Mutating a Minibinder Against Streptomyces AhpD

A lysine stands beside a patch of nonpolar side chains on the alkyl hydroperoxide reductase AhpD from Streptomyces. It belongs to a mostly helical site, here the target of a 90-residue minibinder. All structures and binding outcomes below come from computed models of the interface, not from measurement.

Target sequence: MPADLSARTADAVALLKESPETLNGFLKLSEIFESTTLDPHSRETVILTVAARNQCHLCVDMHEAKMAALGPAPDPERLDAVRTFTLQVLAASGAVGDADLAAFEKAGYTRRNALEVVLGIGTYTVSTFANRLTRAA

Starting binder: NPEKEQALRALDFQISLFEFMLKRVSSDNAKKVLKEAIKILKSLKKEVEENDDYDARRIYHKLAMNMKKVEIALKKNGEKDSLEILIYIR

This is the structural model for those sequences.
């Protein structure tokens, strides 16, 4: 990890703390998302998908480092499915078609996981939009 | 070797984070825990660099345990600013 990624993160947290409620809300949501039934690699895939789509370069750098720290994924093909589903939810504003939901489930995810992807999208929209708004680098 | 590169990247990530936090925490106990964690990580990095047959499962387990130890120490010692950064990254 570049030595400046920790400093960039600290700067982003400080900028977000202009609204302590927004910072605290994000931290609580991220803790709830971490407690979901999605496995850690799937959770990071959702986060990275949102971060890349929202063009938060800091968030991409941060969560790529976190993904590496998890070690190799036991089932990397499932990660393609959750990335695709995350993009489908974003594109349809949640109105995912039956065929797309069925494909997500066929990849080994549950209907509970589909709702947890929605939670992850909401949680990391808060941080990625905030970082873009505050110009966190 | 992609597997070795991933392990070294993971170790470097945690070393850099803990060194950053070590410069910012005020509690002697938090400093002690961070110094111990960094020492362990640097030893594991050397192990990975010098041994093609390192135990990858053990490396990733140690990374996870060190992160949890530091989180607990930051919380117990009132290091609120550093804890916020750690949770944000985690």
């Amino acid at each position: 990890m570049p030595a400046d990624l920790s400093a960039r993160t600290a700067d982003a947290v400080a900028l977000l703390k202009e609204s302590p409620e927004t910072l605290n809300g994000f931290l609580k949501l991220s803790e709830i998302f971490e407690s979901t039934t999605l496995d850690p690699h799937s959770r990071e895939t959702v986060i990275l998908t949102v971060a890349a789509r929202n063009q938060c370069h800091l968030c991409v750098d941060m969560h790529e480092a976190k993904m590496a720290a998890l070690g190799p994924a036991p089932d990397p093909e499932r990660l393609d499915a959750v990335r695709t589903f995350t993009l489908q939810v974003l594109a349809a504003s949640g109105a995912v078609g039956d065929a797309d939901l069925a494909a997500f489930e066929k990849a080994g995810y549950t209907r509970r996981n589909a709702l947890e992807v929605v939670l992850g999208i909401g949680t990391y929209t808060v941080s990625t939009f905030a970082n873009r708004l505050t110009r966190a680098a | 070797n992609p597997e070795k590169e991933q392990a070294l990247r993971a170790l470097d990530f945690q070393i850099s984070l803990f060194e950053f936090m070590l410069k910012r925490v005020s509690s002697d106990n938090a400093k002690k825990v961070l110094k111990e964690a960094i020492k362990i990580l640097k030893s594991l990095k050397k192990e990975v660099e010098e041994n093609d047959d390192y135990d990858a499962r053990r490396i990733y387990h140690k990374l996870a345990m060190n992160m949890k130890k530091v989180e607990i120490a930051l919380k117990k010692n009132g290091e609120k600013d550093s804890l916020e950064i750690l949770i944000y990254i985690r």

In the starting model, binder helix 1 lies against small target residues such as Ala10, Ala65 and Ala69. Helix 4 pairs Asp81 and Glu84 with the target's lysine, Lys17, and sets Tyr88 into the nonpolar patch. Each mutant is compared with the parent sequence, meaning the best design so far. Mutated residues always belong to the binder, and the partners named for them belong to the target.

1. A10G removes the methyl group of Ala10, which packs against Ala69 from helix 1. The mutant is predicted to bind better and becomes the parent sequence. Gly10 only grazes Ala68 and Ala69, while binder Leu63 now reaches Ala69. Losing the methyl may let the helices settle closer together.

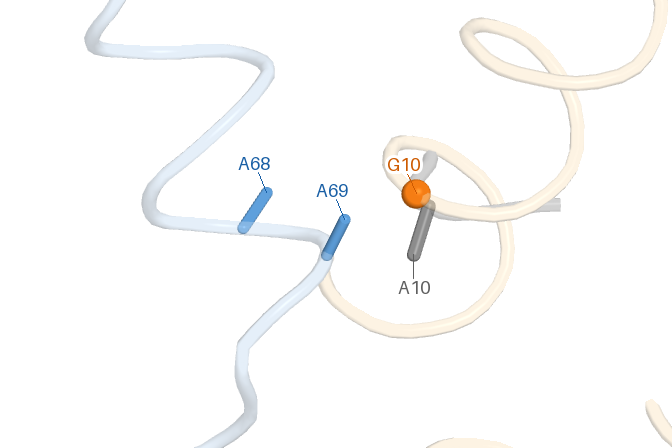
A10G beside target Ala68 and Ala69, with the old side chain gray, the new one orange and target residues blue. Dashes in these pictures mark polar contacts in a single prediction; the text follows the consensus of the predictions, so the two can differ.

2. E84L replaces a helix 4 glutamate that forms a salt bridge with Lys17 and rests on Leu27. Predicted binding is far weaker than the parent's. No reliable pose emerges, so the new contacts are unknown. Leucine cannot balance the lysine's charge, which probably accounts for the loss.

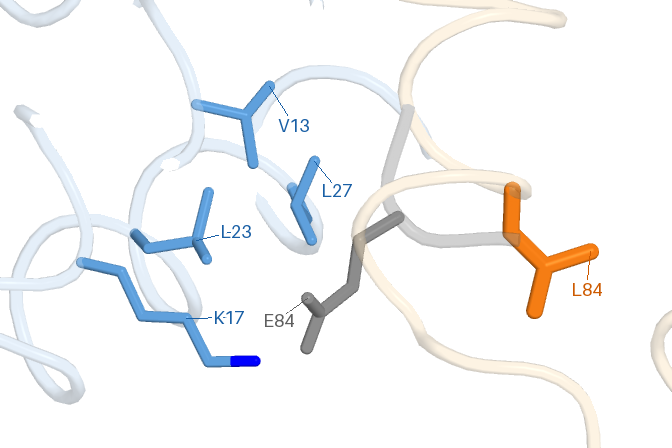
E84L, laid onto the earlier pose, with target Val13, Lys17, Leu23 and Leu27.

3. F20H, Y60F and I85R alter three helices. Phe20 covers Ser6, Ala7 and Ala10, Tyr60 spans Ala69 through Pro72, and Ile85 touches Ala10. Together the mutations severely impair predicted binding. Phe60 and Arg85 keep the same partners, but His20 retains only Ser6. Polar groups may be unwelcome around target Ala10, though no single mutation can be blamed.

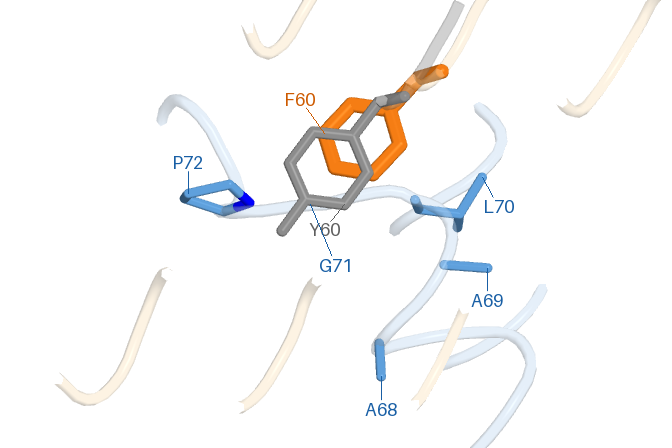
Y60F against target residues Ala68 through Pro72.

4. D12N, Q14Y and S16N fall in helix 1, where Asp12 and Gln14 have no lasting partner and Ser16 brushes Ser6. The mutant binds better in the model, and all three mutations enter the parent sequence. Tyr14 packs on Ala69, the asparagines add no contacts, and binder Arg90 gains a backbone hydrogen bond to target Tyr124. The ring's cover of an alanine plausibly helps, but is not tested alone.

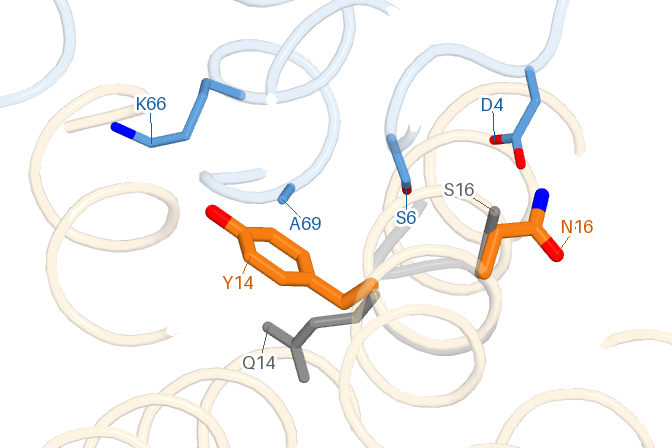
S16N and Q14Y with target Asp4, Ser6, Lys66 and Ala69.

5. Q6D shortens and charges a helix 1 glutamine that lies on Ala68, Gly71 and Pro72 and hydrogen-bonds to the Gly71 backbone. Computed binding is much weaker. Asp6 scarcely reaches Ala68, and binder Arg9 and Arg90 lose their salt bridges. Aspartate seems too short and too charged for this helix end, where backbone carbonyls tend to be exposed.

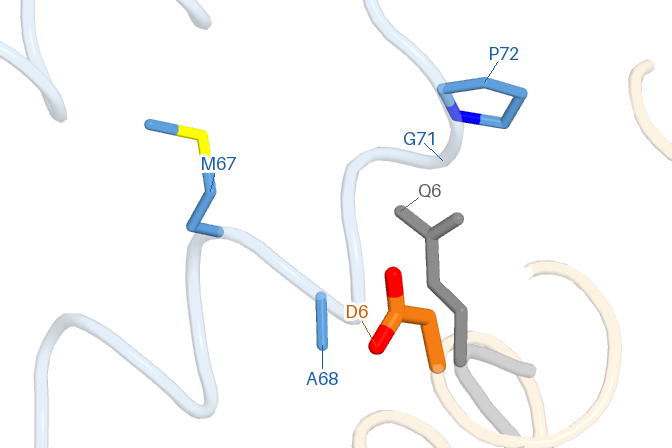
Q6D near target Met67, Ala68, Gly71 and Pro72.

6. F13Y, I85V, I87L and I89S change four nonpolar residues. In helix 1, Phe13 touches Leu5, Ala65 and Lys66. In helix 4, Ile85 meets Ala10, Ile87 meets Leu27, and Ile89 packs on Thr9, Met62 and Lys66, with a backbone hydrogen bond to His63. The set improves predicted binding and is carried forward. Val85 adds Val13, Leu87 keeps Leu27, and binder Glu84 gains target Leu23. However, Tyr13 gives up Lys66, Ser89 hardly touches anything, and binder Gln6 loses its hydrogen bond. Smaller side chains may seat helix 4 better, but the credit cannot be divided.

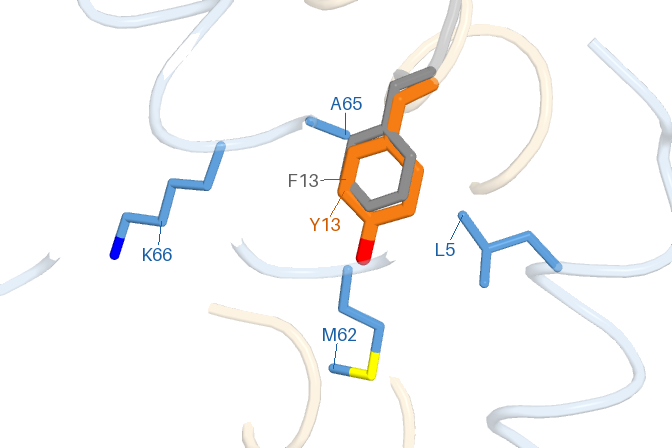
F13Y among target Leu5, Met62, Ala65 and Lys66.

7. R9H replaces a helix 1 arginine that packs on Glu64 and Ala68 and forms a salt bridge with Glu64. The mutant is expected to bind about as well as the parent sequence, which is retained. His9 lies on Ala65 and Ala68. The salt bridge appears dispensable, perhaps because the ring's packing compensates.

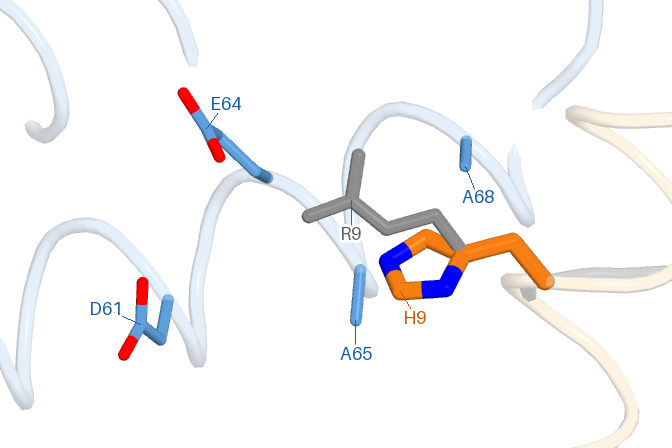
R9H with target Asp61, Glu64, Ala65 and Ala68.

8. E3P, R9L, L17Q and R57E come together. Glu3 touches Pro72, Arg9 pairs with Glu64, the Leu17 backbone hydrogen-bonds to Ser6, and Arg57 in helix 3 has no stable partner. Modelled binding is weaker than the parent's. Pro3 loses contact, Leu9 packs on Ala65 and Ala68, Gln17 keeps the backbone bond, and Glu57 stays free. Binder Leu87 also leaves target Leu27. With new contacts appearing elsewhere, the cause is unclear.

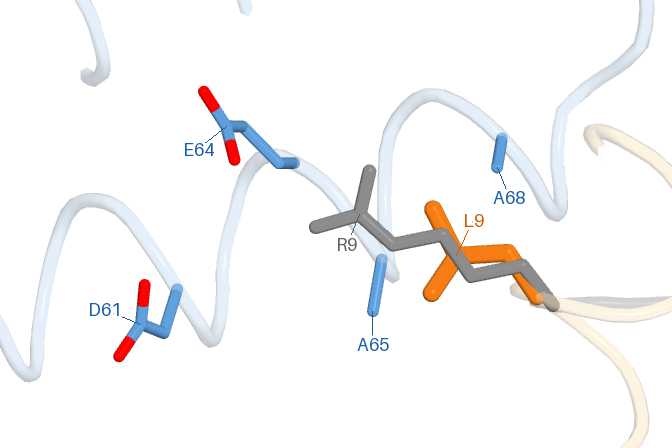
R9L with target Asp61, Glu64, Ala65 and Ala68.

9. Q6P, R9L, I59V and E84L affect Gln6 on Ala68, Arg9 on Glu64 and Ala68, the uninvolved Ile59, and Glu84 on Lys17 and Leu23. The combination greatly impairs predicted binding. Pro6 and Leu9 touch Ala68, and Val59 remains unengaged. Leu84 packs on Val13, Lys17 and Leu23 without a salt bridge. This agrees with mutant 2, although proline may also disturb helix 1.

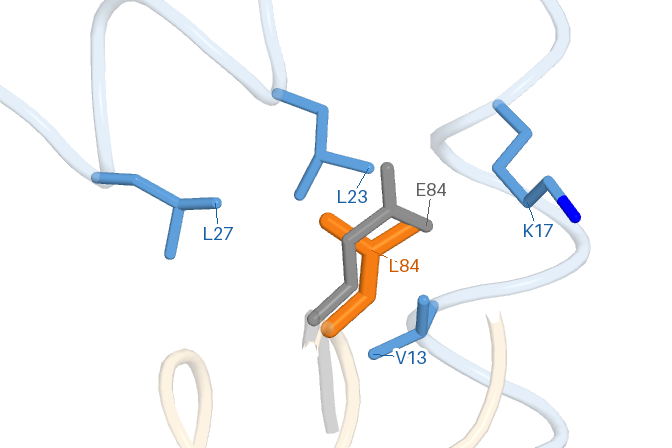
E84L among target Val13, Lys17, Leu23 and Leu27.

10. Y13W, K80Y and R90V replace Tyr13 on Leu5 and Ala65, Lys80 near the like-charged Lys17, and the terminal Arg90, which pairs with Glu34. The mutant is predicted to bind far worse. Trp13 adds Ser6 and Met62, Tyr80 finds no partner, and Val90 trades the salt bridge for a backbone bond to Lys66. Binder Arg9 loses its contacts, so the larger ring may displace helix 1.

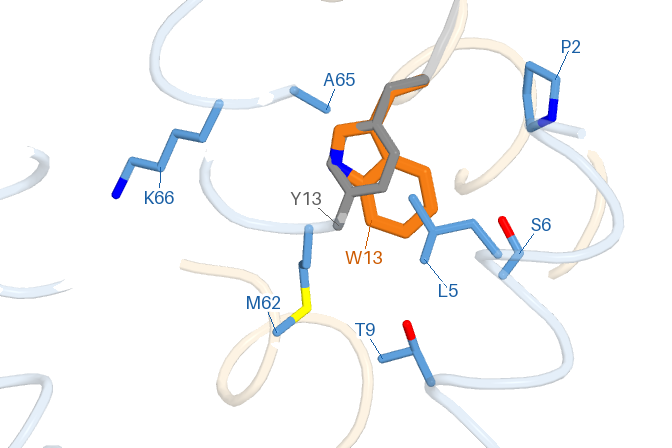
Y13W with target Pro2, Leu5, Ser6, Thr9, Met62, Ala65 and Lys66.

11. Q6I, G10D and F20M all lie in helix 1. Gln6 rests on Ala68, Gly10 skims Ala65, Ala68 and Ala69, and Phe20 covers Ser6, Ala7 and Ala10. Computed binding falls well below the parent's. Ile6 keeps Ala68, Asp10 makes only glancing contact, and Met20 loses target Ala10. A carboxylate facing alanines is a likely liability, though all three mutations may contribute.

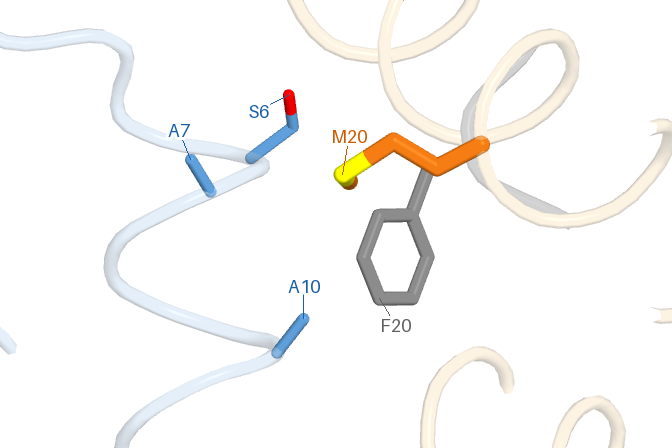
F20M with target Ser6, Ala7 and Ala10, the old binder laid onto the new pose.

12. N16A, F20L and A56I change Phe20 and two residues on the margin: Asn16, beside Ser6, and Ala56 in helix 3, beside Gly71 and Pro72. They sharply reduce predicted binding. Leu20 keeps all three partners, Ala16 touches the target only lightly, and Ile56 has no regular contact. Binder Glu3 and Arg9 lose Pro72 and Glu64, suggesting a shifted helix, but the contacts do not identify the cause.

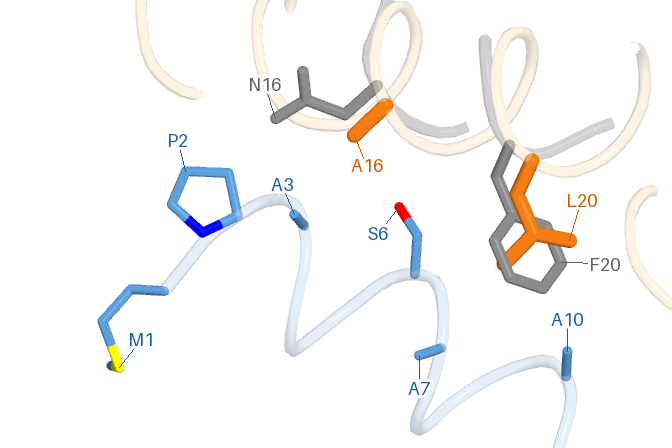
F20L and N16A with target Met1, Pro2, Ala3, Ser6, Ala7 and Ala10.

13. A56S adds a hydroxyl to the alanine that grazes Gly71 and Pro72. The mutant binds about equally well in the model and is not adopted. Ser56 just brushes Pro72, so this edge position apparently accepts either small residue.

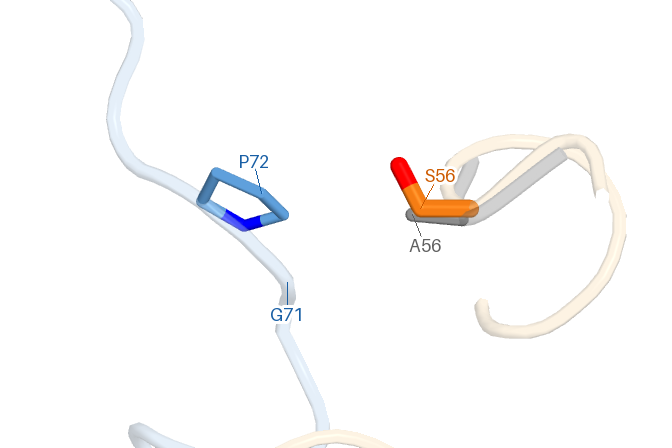
A56S near target Gly71 and Pro72.

14. Q6F puts an aromatic ring where Gln6 packs on Ala68. Predicted binding is weaker than the parent's. Phe6 touches Met67 as well as Ala68, but binder Arg9 loses its packing on Glu64 and Ala68. The ring may crowd its neighbor, offsetting the added contact.

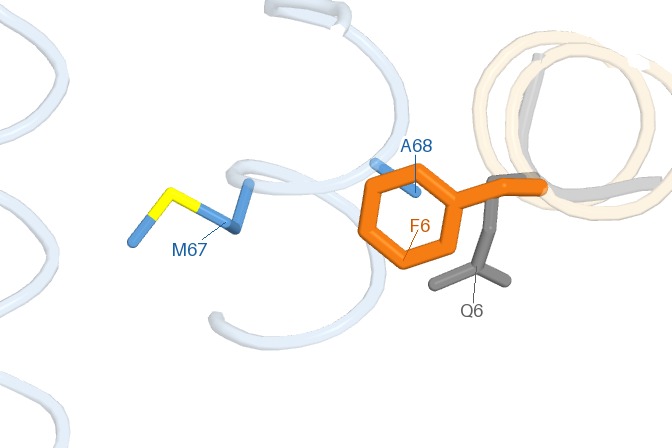
Q6F against target Met67 and Ala68.

15. G10A, L17G and L63Y alter Gly10 by the target's alanines, Leu17 at Ser6, and Leu63 in helix 3, which skims Ala69. The mutations strongly impair modelled binding. Ala10 packs on Ala68 and Ala69, Gly17 keeps the backbone bond, and Tyr63 still only skims Ala69. Binder Gln6 and Arg9 lose contacts. The restored methyl may push the helix away, consistent with mutant 1, and another glycine could destabilize it.

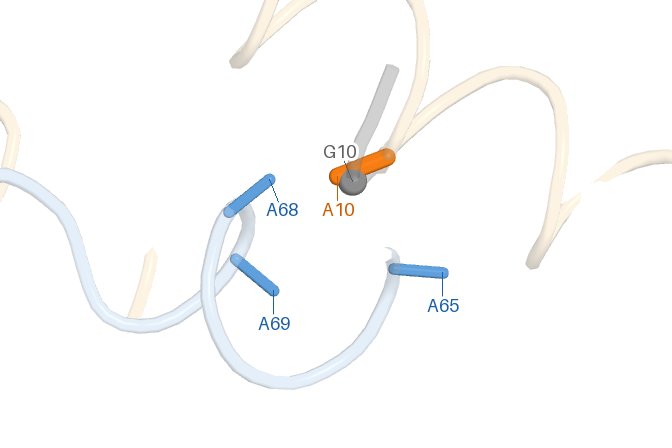
G10A facing target Ala65, Ala68 and Ala69.

16. L17M, L63V, E84D and V85L are conservative mutations. Leu17 bonds to Ser6, Leu63 grazes Ala69, Glu84 pairs with Lys17, and Val85 packs on Ala10 and Val13. The mutant is expected to bind worse. Asp84 preserves the salt bridge, but Met17 loses the backbone bond, Val63 loses contact, and Leu85 exchanges Val13 for Thr9. Binder Tyr60 also leaves target Ala69. Several small misfits may add up.

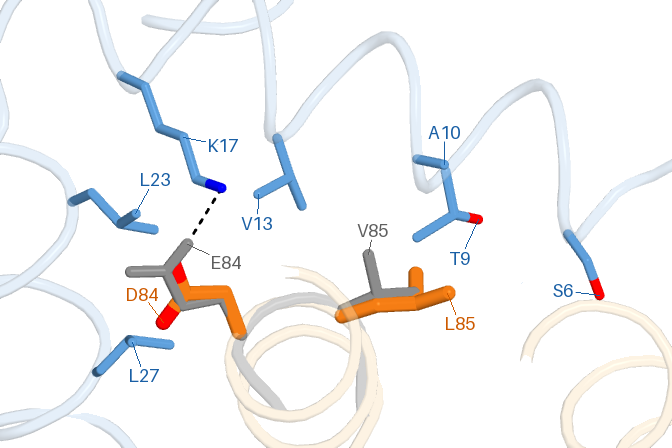
E84D and V85L with target Ser6, Thr9, Ala10, Val13, Lys17, Leu23 and Leu27.

17. K80R exchanges the helix 4 lysine near Lys17 for another positive residue. Predicted binding roughly matches that of the parent sequence, which stands. Arg80 barely reaches Lys17, and binder Val85 slips off target Val13. With the charge unchanged, the swap appears to matter little.

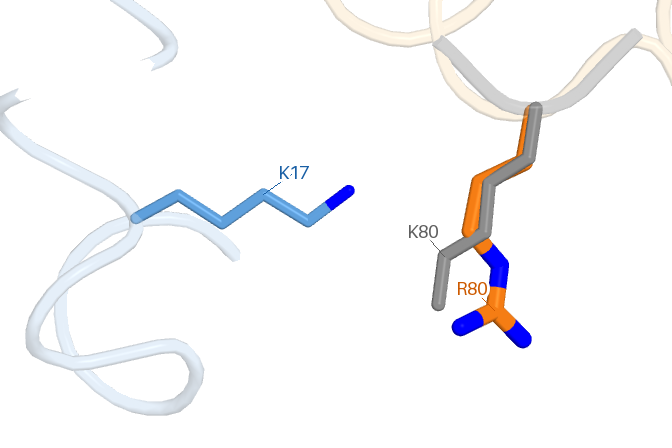
K80R beside target Lys17.

The best design is mutant 6, which carries A10G, D12N, F13Y, Q14Y, S16N, I85V, I87L and I89S. It has a confidently modelled interface and is predicted to bind far better than the starting binder.

Final binder: NPEKEQALRGLNYYINLFEFMLKRVSSDNAKKVLKEAIKILKSLKKEVEENDDYDARRIYHKLAMNMKKVEIALKKNGEKDSLEVLLYSR

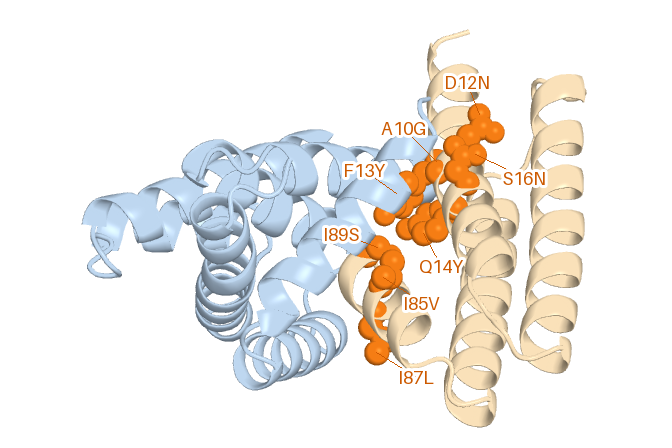
The final complex, with the target pale blue, the binder pale orange and side chains changed from the start as orange spheres.

For this target, the predictions favor acidic residues facing Lys17, from binder Glu84 and Asp81, beside nonpolar packing from Val85 and Leu87. Binder Tyr88, never mutated, lies against target Thr9, Val13, Leu16, Phe26 and Met62 and hydrogen-bonds to Asn131. Along helix 1, they favor glutamine at 6 and glycine at 10. The best model also lays aromatic rings at 13, 14, 20 and 60 over the target's alanines, although their individual contributions are untested. Positions 9, 56 and 80 tolerate histidine, serine and arginine, respectively. The clearest mutations to avoid are leucine at 84 and aspartate or phenylalanine at 6. Replacing Phe20 or enlarging position 13 to tryptophan also calls for caution, though that evidence comes only from combined mutations.